The starting design is a 66-residue minibinder directed at a PPE domain-containing protein from Mycobacterium haemophilum.

Target sequence: MQDSAAEWRALSQCLIEAARIIARVLAKLEVGWQGEAAQRLVTTVKPFMRWLSRASGIANDTADRILTVKAAYETALNAMTPLHELQRLANEKAKLVGDNFGGINAAAIAENETTYQGHKIKNGTARLDYVRTARETTEQAYLFPDAPTIISYIRRY

Starting binder: MSDEDKDDLIDKAFDLLIKAFDKIQKWIKRVIKGKDPKDSMVKVFSVLKKLDSNADDFEDEFEDDD

Folding the sequences together gives this model.
């Protein structure tokens, strides 16, 4: 999960750098330009520069969403009672039941069961909160727009 | 510099820009599909280096010739 977010972040940074290189190229070509062909180049490239900016933003937002889901998972895991603690409670109950002469352990058994059910409810709530967050975050992700079309006829003039 | 020479440099810049944007779009599509983007990135920046070099050649014709 962390690797996937880093991949989207790297794409965002590389799109920014590509945009910088293209802007530098346009600046170099503008040094001696005063013709109609120069204006067509600038006009044609401008929508692609806007598209690069949008794509970089979407890639960065996607990385943020991956990290949001990862943080929600870690929050849920930290809120949950680990399996070995649940197992310890089950083993303790078995011992109390086995040693329950004349019902001497009735109160301890009830307390153990209350504790166990409290952990089960807490764990279920944590899992549900994670699932809800992951679903909502993923469903709100932006789609990448199609790149503008370059028409070769512009080059002919 | 003649108008024909300027038009040739501009046409070369257009061709390289078209290639760069095509490769960038393909790169984004590979990342969306969860594929390794490293090869696509190398191809994009190779084209951008050629574009930058072509622009340097254009700039040099304006700076140093009398």
């Amino acid at each position: 999960m962390q690797d996937s977010a880093a991949e989207w972040r790297a794409l965002s940074q590389c799109l920014i750098e590509a945009a910088r290189i293209i802007a530098r190229v346009l600046a170099k070509l503008e040094v001696g330009w005063q013709g109609e062909a120069a204006q067509r180049l600038v006009t044609t490239v401008k929508p692609f520069m806007r598209w690069l900016s949008r794509a970089s933003g979407i890639a960065n937002d996607t990385a943020d969403r991956i990290l949001t889901v990862k943080a929600a998972y870690e929050t849920a895991l930290n809120a949950m009672t680990p399996l070995h603690e649940l197992q310890r409670l089950a083993n303790e109950k078995a011992k109390l039941v086995g040693d329950n002469f004349g019902g001497i352990n009735a109160a301890a058994i009830a307390e153990n069961e209350t504790t166990y059910q409290g952990h089960k409810i807490k764990n279920g709530t944590a899992r549900l909160d994670y699932v809800r967050t992951a679903r909502e975050t993923t469903e709100q992700a932006y789609l990448f727009p199609d790149a503008p079309t370059i028409i070769s006829y512009i080059r002919r003039y | 510099m003649s108008d024909e020479d300027k038009d040739d440099l501009i046409d070369k810049a257009f061709d390289l820009l078209i290639k760069a944007f095509d490769k960038i779009q393909k790169w984004i599509k590979r990342v969306i599909k969860g594929k390794d983007p490293k090869d696509s990135m190398v191809k994009v920046f190779s084209v951008l280096k050629k574009l930058d070099s072509n622009a340097d050649d254009f700039e040099d014709e304006f700076e140093d010739d009398d």

Both binder helices lie against a largely helical, nonpolar surface. In helix 1, I10, F14, L17 and F21 meet target W33, L41, I22 and F48, while I24, W27 and I28 cover target W51, C14 and L11. Helix 2 sets L48 and L51 against target A18, I21, I22 and V25, and adds salt bridges from D52 to target R24 and K28 and from D56 to target K28.

All structures and changes in binding described here come from computation, not experiment. Each round mutates the parent, the best design up to that point, and its mutations are discarded unless the variant becomes the new parent.

Round 1 combines I10W, D11M and F21V, and predicted affinity is lower. In the parent, I10 rests on target W33 and A37, D11 grazes target R155, and F21 packs against target I22, F48 and L52. The variant cannot be placed reliably, so its contacts are unknown. Crowding by the tryptophan is one possible cause, but the three effects cannot be separated.

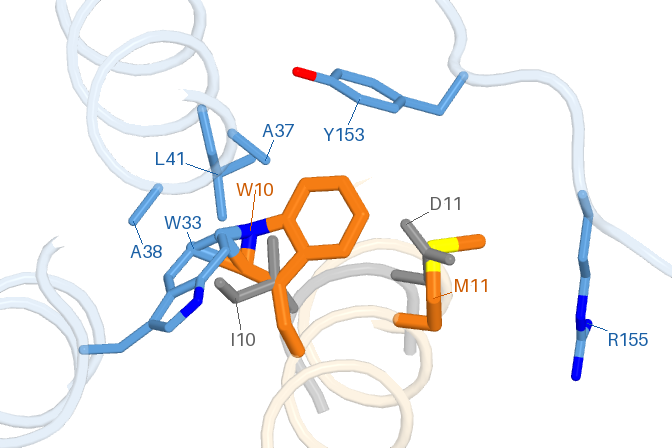
I10W and D11M near target W33, A37, L41 and R155, with old side chains in gray, new ones in orange and target residues in blue. The close-ups each come from a single predicted structure, whose polar contacts are dashed; the text goes by what most predictions agree on, which may be fewer bonds.

In round 2, D56N leaves predicted binding essentially unchanged. The helix 2 salt bridge to target K28 becomes a hydrogen bond to the same lysine, and binder F58 picks up target G32. A neutral polar partner appears sufficient for K28 in this parent.

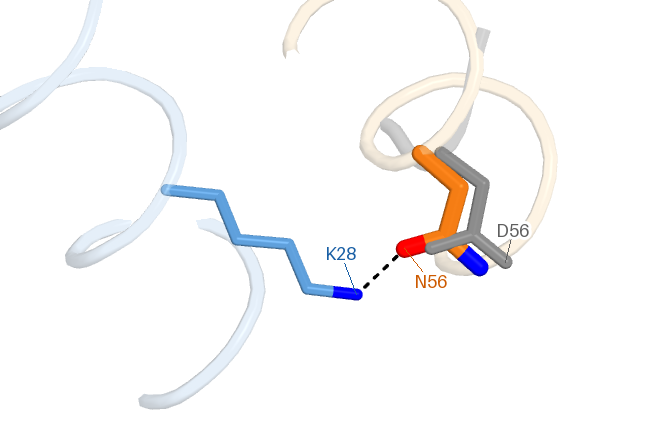
D56N beside target K28.

Round 3 pairs I24Y with P37L and is predicted to weaken binding greatly. I24 sits against target W51 and L52, whereas P37, in the loop between the helices, has no stable target contact. No dependable pose emerges. A large, hydroxyl-bearing ring may fit poorly in that nonpolar site, although an effect of the loop mutation is not excluded.

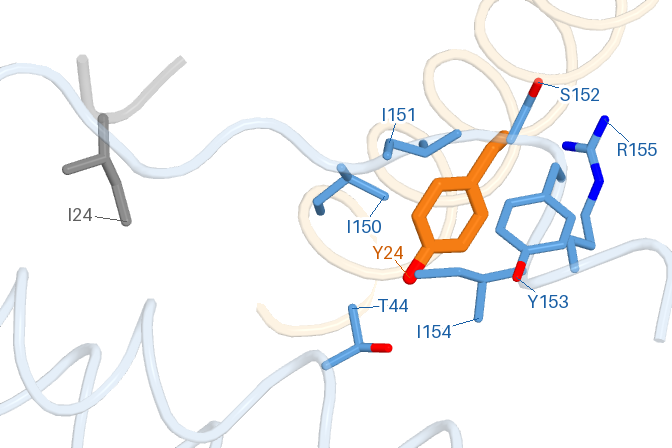
I24Y laid onto the parent's pose, with target T44 and I150 to R155.

P37S alone, in round 4, comes out ahead in the prediction and becomes the parent. Neither proline nor serine holds a steady contact with the target. Elsewhere, I24 gains target F48 and Q25 loses target W51. A more flexible loop might let the helices settle differently, but the contacts offer no direct explanation.

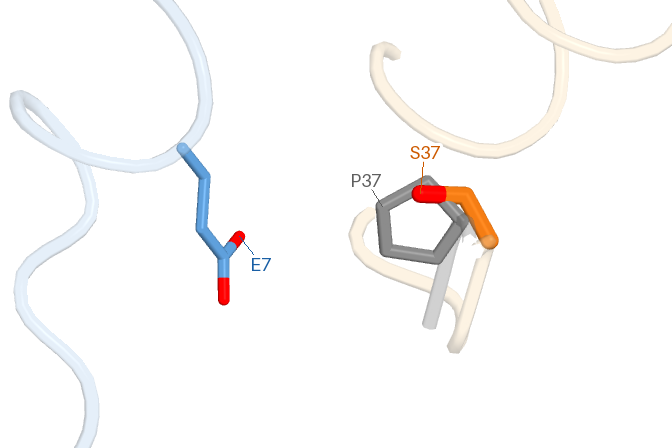
P37S near target E7.

Round 5 tests L51Q, and the modelled interface deteriorates sharply. L51, in helix 2, packs against target V25, and with glutamine in its place the binder has no well-defined pose. Because the mutation stands alone, the loss belongs to this position. The likely reason is that an amide facing a valine gives up hydrophobic packing and finds no hydrogen-bond partner.

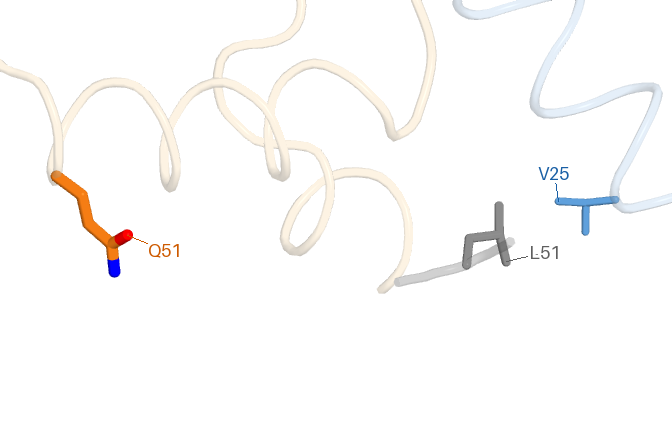
L51Q laid onto the parent's pose, with target V25.

With D11E and L48W, round 6 falls far behind in the prediction. D11 only brushes target R155, while L48 fits against target A18, I21 and I22. The variant's placement is uncertain. Tryptophan is probably too large for the space that leucine fills, though it is not tested apart from the milder D11E.

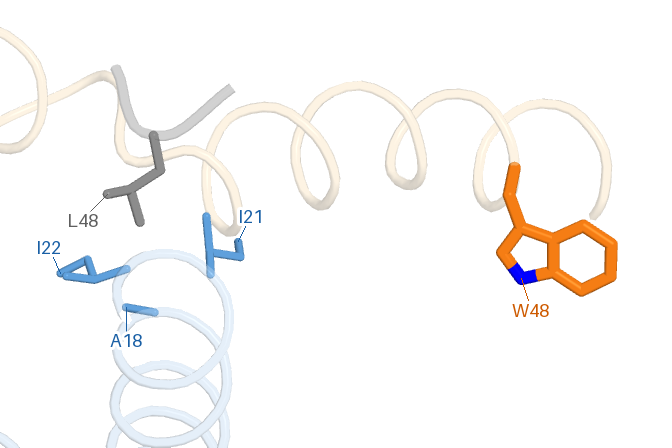
L48W laid onto the parent's pose, with target A18, I21 and I22.

Round 7 introduces M41I, and predicted affinity holds level. In this parent the helix 2 methionine makes only a glancing contact with target C14, and isoleucine makes no lasting one. Binder S37 gains a hydrogen bond to target E7 as I24 loses target F48. Position 41 seems to contribute little here.

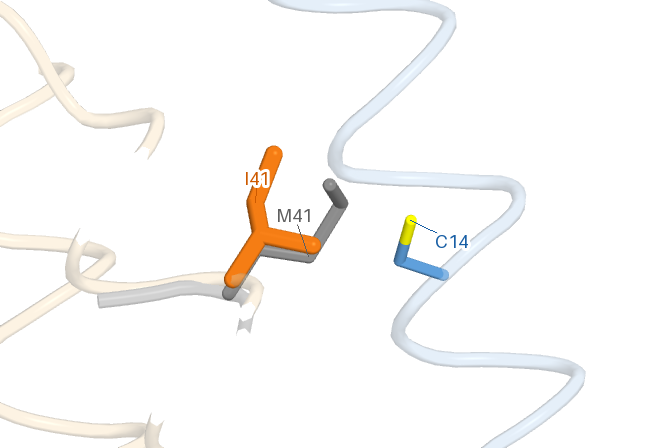
M41I beside target C14.

Q25T, in round 8, also makes no appreciable difference to predicted binding. The helix 1 glutamine packs on target A147, and the shorter threonine just reaches target W51 and A147. Close packing at this spot appears dispensable in this parent.

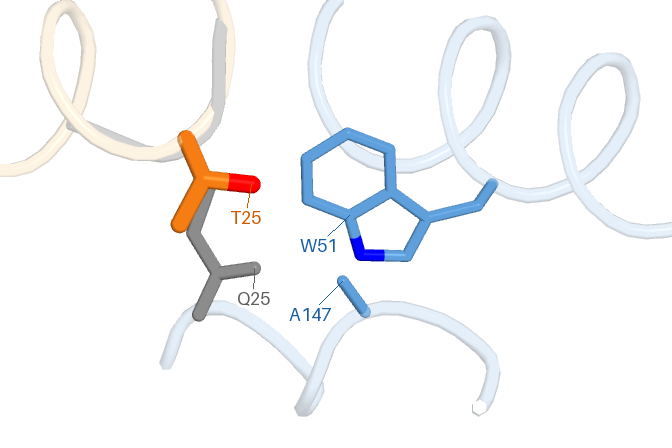
Q25T with target W51 and A147.

Round 9 makes three helix 1 mutations, F14V, I18E and F21Y, and is predicted to weaken binding. V14 keeps target L41 but trades target T44 and Y153 for I154 and R155. E18 leaves target S152 and forms a salt bridge with R155. Y21 keeps target F48, exchanges V45 and I150 for A147, and hydrogen-bonds to the backbone of target P148. These new polar links do not yield a net gain, perhaps because they are exposed to water while packing is lost at binder I10, I24 and F45.

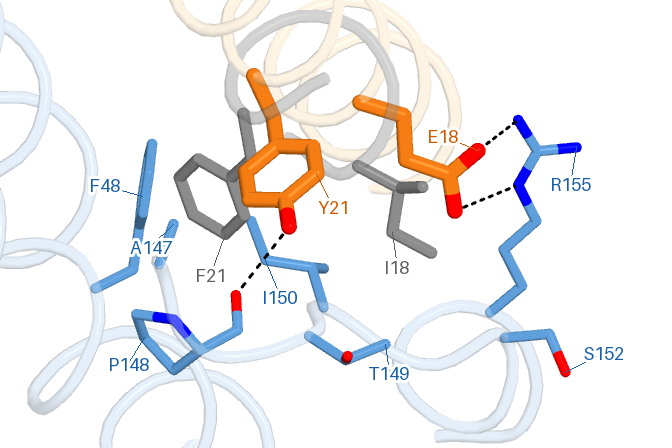
F21Y and I18E with target F48, A147, P148, I150, S152 and R155.

In round 10, V31Q and F58M together leave the modelled interface about as good as before. At the end of helix 1, Q31 retains the valine's contacts with target W8 and L11 and adds a hydrogen bond to the backbone of target E7. Past helix 2, M58 gives up the phenylalanine's contact with target W33 and only skims target V25 and L29. Gains and losses may cancel, or both sites may simply be tolerant.

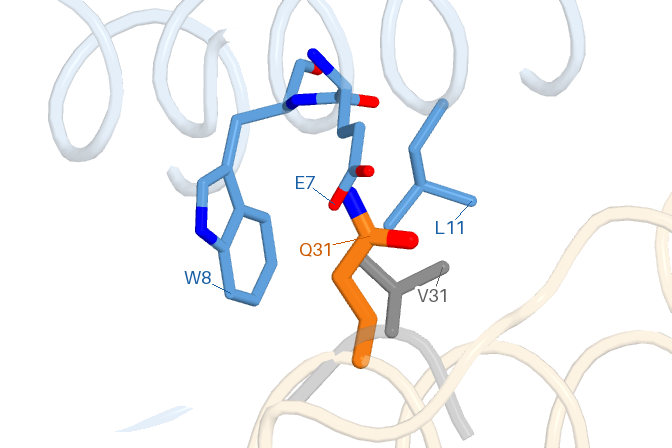
V31Q with target E7, W8 and L11.

Round 11, carrying A13T, F14L and I28E, comes out behind in the prediction. In the parent, A13 lies just within reach of target L29, F14 covers target L41, T44 and Y153, and I28 nestles among target L11, L15, W51 and F144. The variant has no trustworthy pose. Burying a carboxylate in the greasy site around position 28 is a plausible cause, but the smaller side chain at 14 could also contribute.

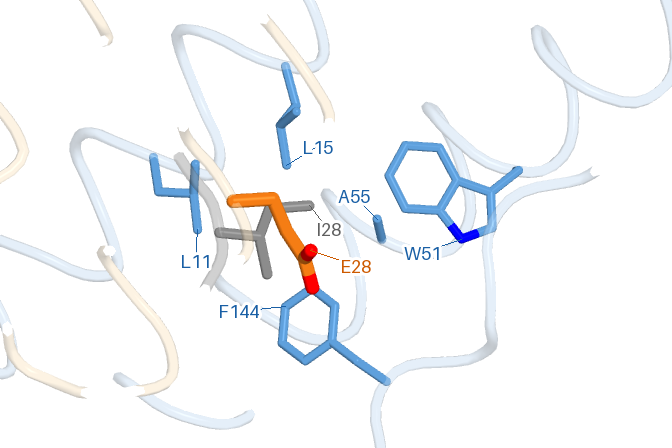
I28E with target L11, L15, W51 and F144.

Round 12 brings Q25K and F58Y, and predicted affinity is higher, so both pass into the new parent. K25 packs on target A147 as the glutamine did, while the ring at 58 moves from target W33 to L29. Binder F14 also gains target I154, and E59 gains target V31. Neither new side chain forms a steady polar bond, which suggests a benefit from rearranged packing, though neither mutation can be credited alone.

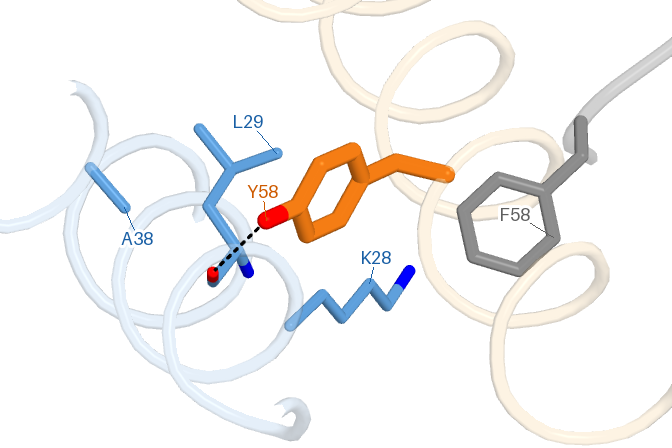
F58Y with target K28, L29 and A38, the old binder laid onto the new pose.

I32G, in round 13, has little effect on predicted binding. Removing this side chain from the end of helix 1 loses target F144 and leaves only a faint contact with target W8. Binder V31 and S37 both gain contact with target E7, which may compensate. The site behaves like a forgiving edge of the interface.

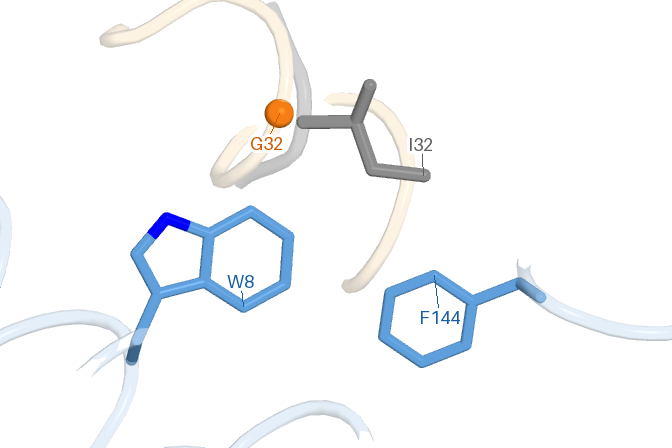
I32G with target W8 and F144.

Round 14 combines F14Y, F21S and F45Y, and the modelled interface improves, making this variant the parent. Y14 still packs on target L41, now hydrogen-bonds to its backbone, and exchanges target I154 for I150, I151 and S152. S21 retains contact with target F48 despite its small size. Y45 keeps target C14 but leaves E17, A18 and I21. Binder M1, K6 and L9 also close in on target W33. The tyrosine at 14, offering both a ring and a hydroxyl, is an attractive explanation, but the three mutations share the result.

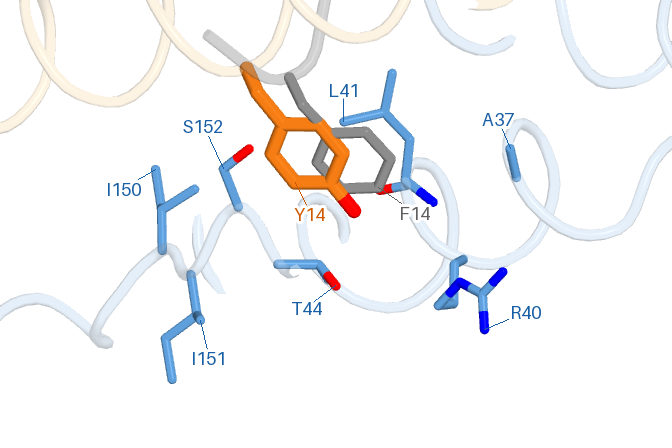
F14Y with target L41, T44, I150, I151 and S152.

In round 15, I24L, G34K and D56N are predicted to weaken binding severely. In the parent, I24 packs on target L15 and W51, the loop residue G34 makes no consistent contact, and D56 now pairs with target R24. No reliable pose is obtained. Altered shape at 24, loss of a flexible loop glycine and loss of the salt bridge are all candidates. The tolerance of D56N in round 2 may not apply with a different partner.

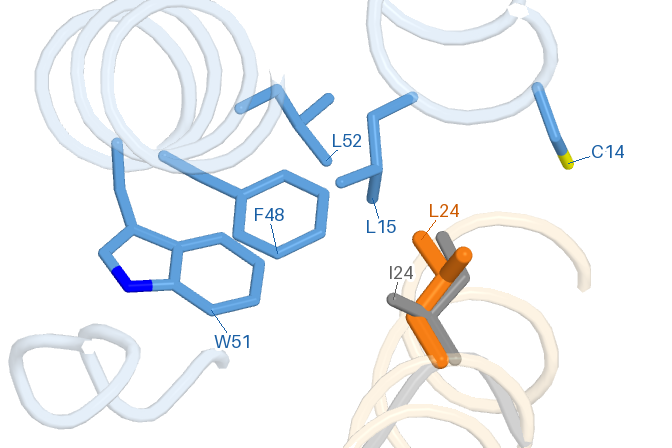
I24L with target L15, F48, W51 and L52.

Round 16 tests M1E with I18V, and predicted affinity drops. The N-terminal methionine lies on target W33, a contact that glutamate does not maintain. V18 still meets target I150, but with one carbon fewer than isoleucine. Both mutations remove nonpolar surface, and either could account for the decline.

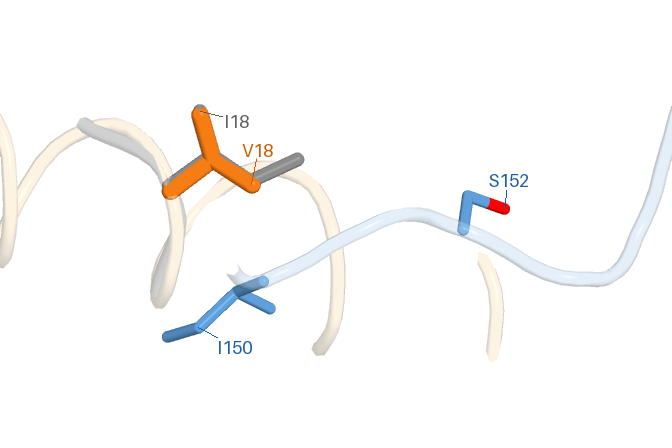
I18V with target I150 and S152.

D3K, K23T and V47I, in round 17, finish roughly even with the parent in the prediction. None of these helical positions engages the target steadily before or after mutation, which fits their tolerance even of a charge reversal. Binder E61 gains target W33 without evident benefit.

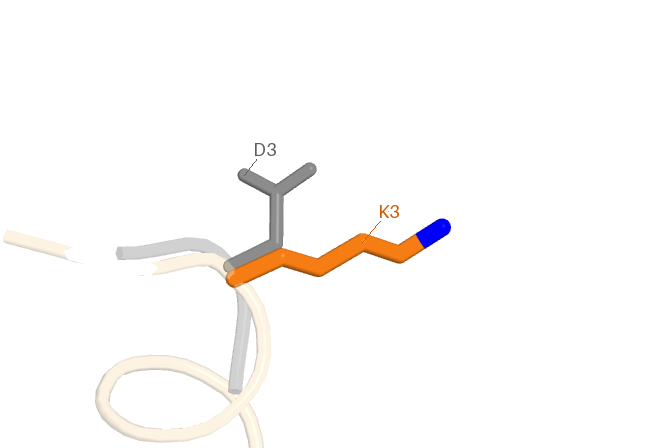
D3K, with no target residue close enough to be drawn.

With Y14S and F62M, round 18 comes out behind in the prediction. S14 hydrogen-bonds to target S152 but loses the tyrosine's backbone bond to target L41 and all its packing. M62, in the C-terminal tail, sits more closely on target G32 than phenylalanine did, while binder M1 and L9 slip off target W33. The result suggests that a hydroxyl at 14 cannot stand in for the whole tyrosine, although F62M may play a part.

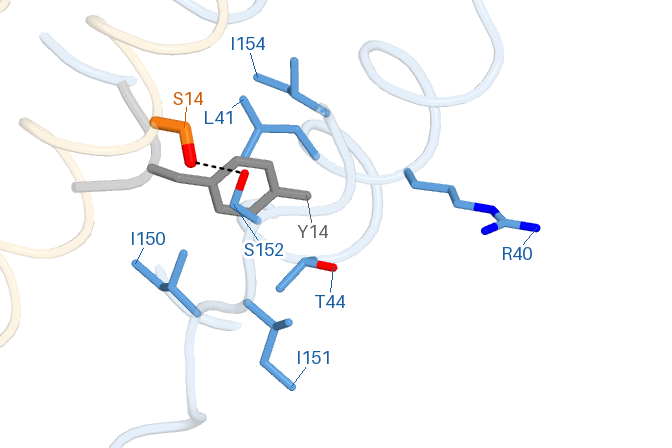
Y14S with target L41, I150, I151 and S152.

Round 19 joins K25T, M41I and D56N, and predicted affinity is much lower. T25 has only slight contact with target W51 and A147, where lysine packed on A147. I41 loses the methionine's marginal contact with target A10. N56 swaps the salt bridge to target R24 for a hydrogen bond to target K28. Each of these replacement residues is neutral alone in an earlier parent, so the penalty probably reflects their combination or the changed background. D56N is shared with round 15, which casts suspicion on it without proving its role.

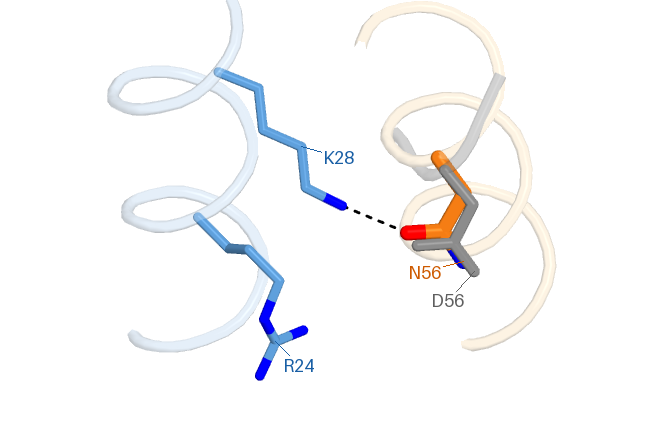
D56N with target R24 and K28.

The best design overall is the round 14 variant, which carries F14Y, F21S, Q25K, P37S, F45Y and F58Y. Its interface is modelled with confidence, and its predicted affinity is far higher than that of the starting design.

Final binder: MSDEDKDDLIDKAYDLLIKASDKIKKWIKRVIKGKDSKDSMVKVYSVLKKLDSNADDYEDEFEDDD

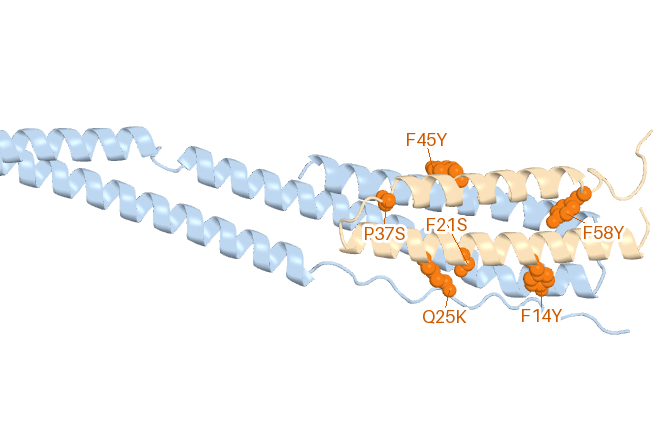
The final complex, with the target in pale blue, the binder in pale orange and side chains that differ from the start as orange spheres.

Against this target, the predictions favor a continuous strip of well-fitted nonpolar side chains. Binder I24, W27 and I28 cover target L11, C14, L15, W51 and F144, and L48 and L51 cover target A18, I21 and V25. The evidence is clearest for keeping position 51 hydrophobic. Larger rings at 24 or 48 and a charge at 28 also look best avoided, though these are seen only in combination.

At the other end, the predictions favor tyrosine at binder position 14, spanning target L41 and the I150 to S152 loop, with isoleucine beside it at 18. Every variant with a smaller residue at 14 falls behind, always alongside other mutations. Binder M1, L9, I10 and Y58 supply nonpolar or aromatic surface around target W33.

Acidic residues at binder positions 52 and 56 suit target R24 and are best retained, as is K25 against target A147. Serine is preferred to proline at loop position 37 and is accommodated at 21, while positions 3, 23, 31, 32 and 47 accept the changes tried. New hydrogen bonds or salt bridges are not favored where they come at the cost of packing.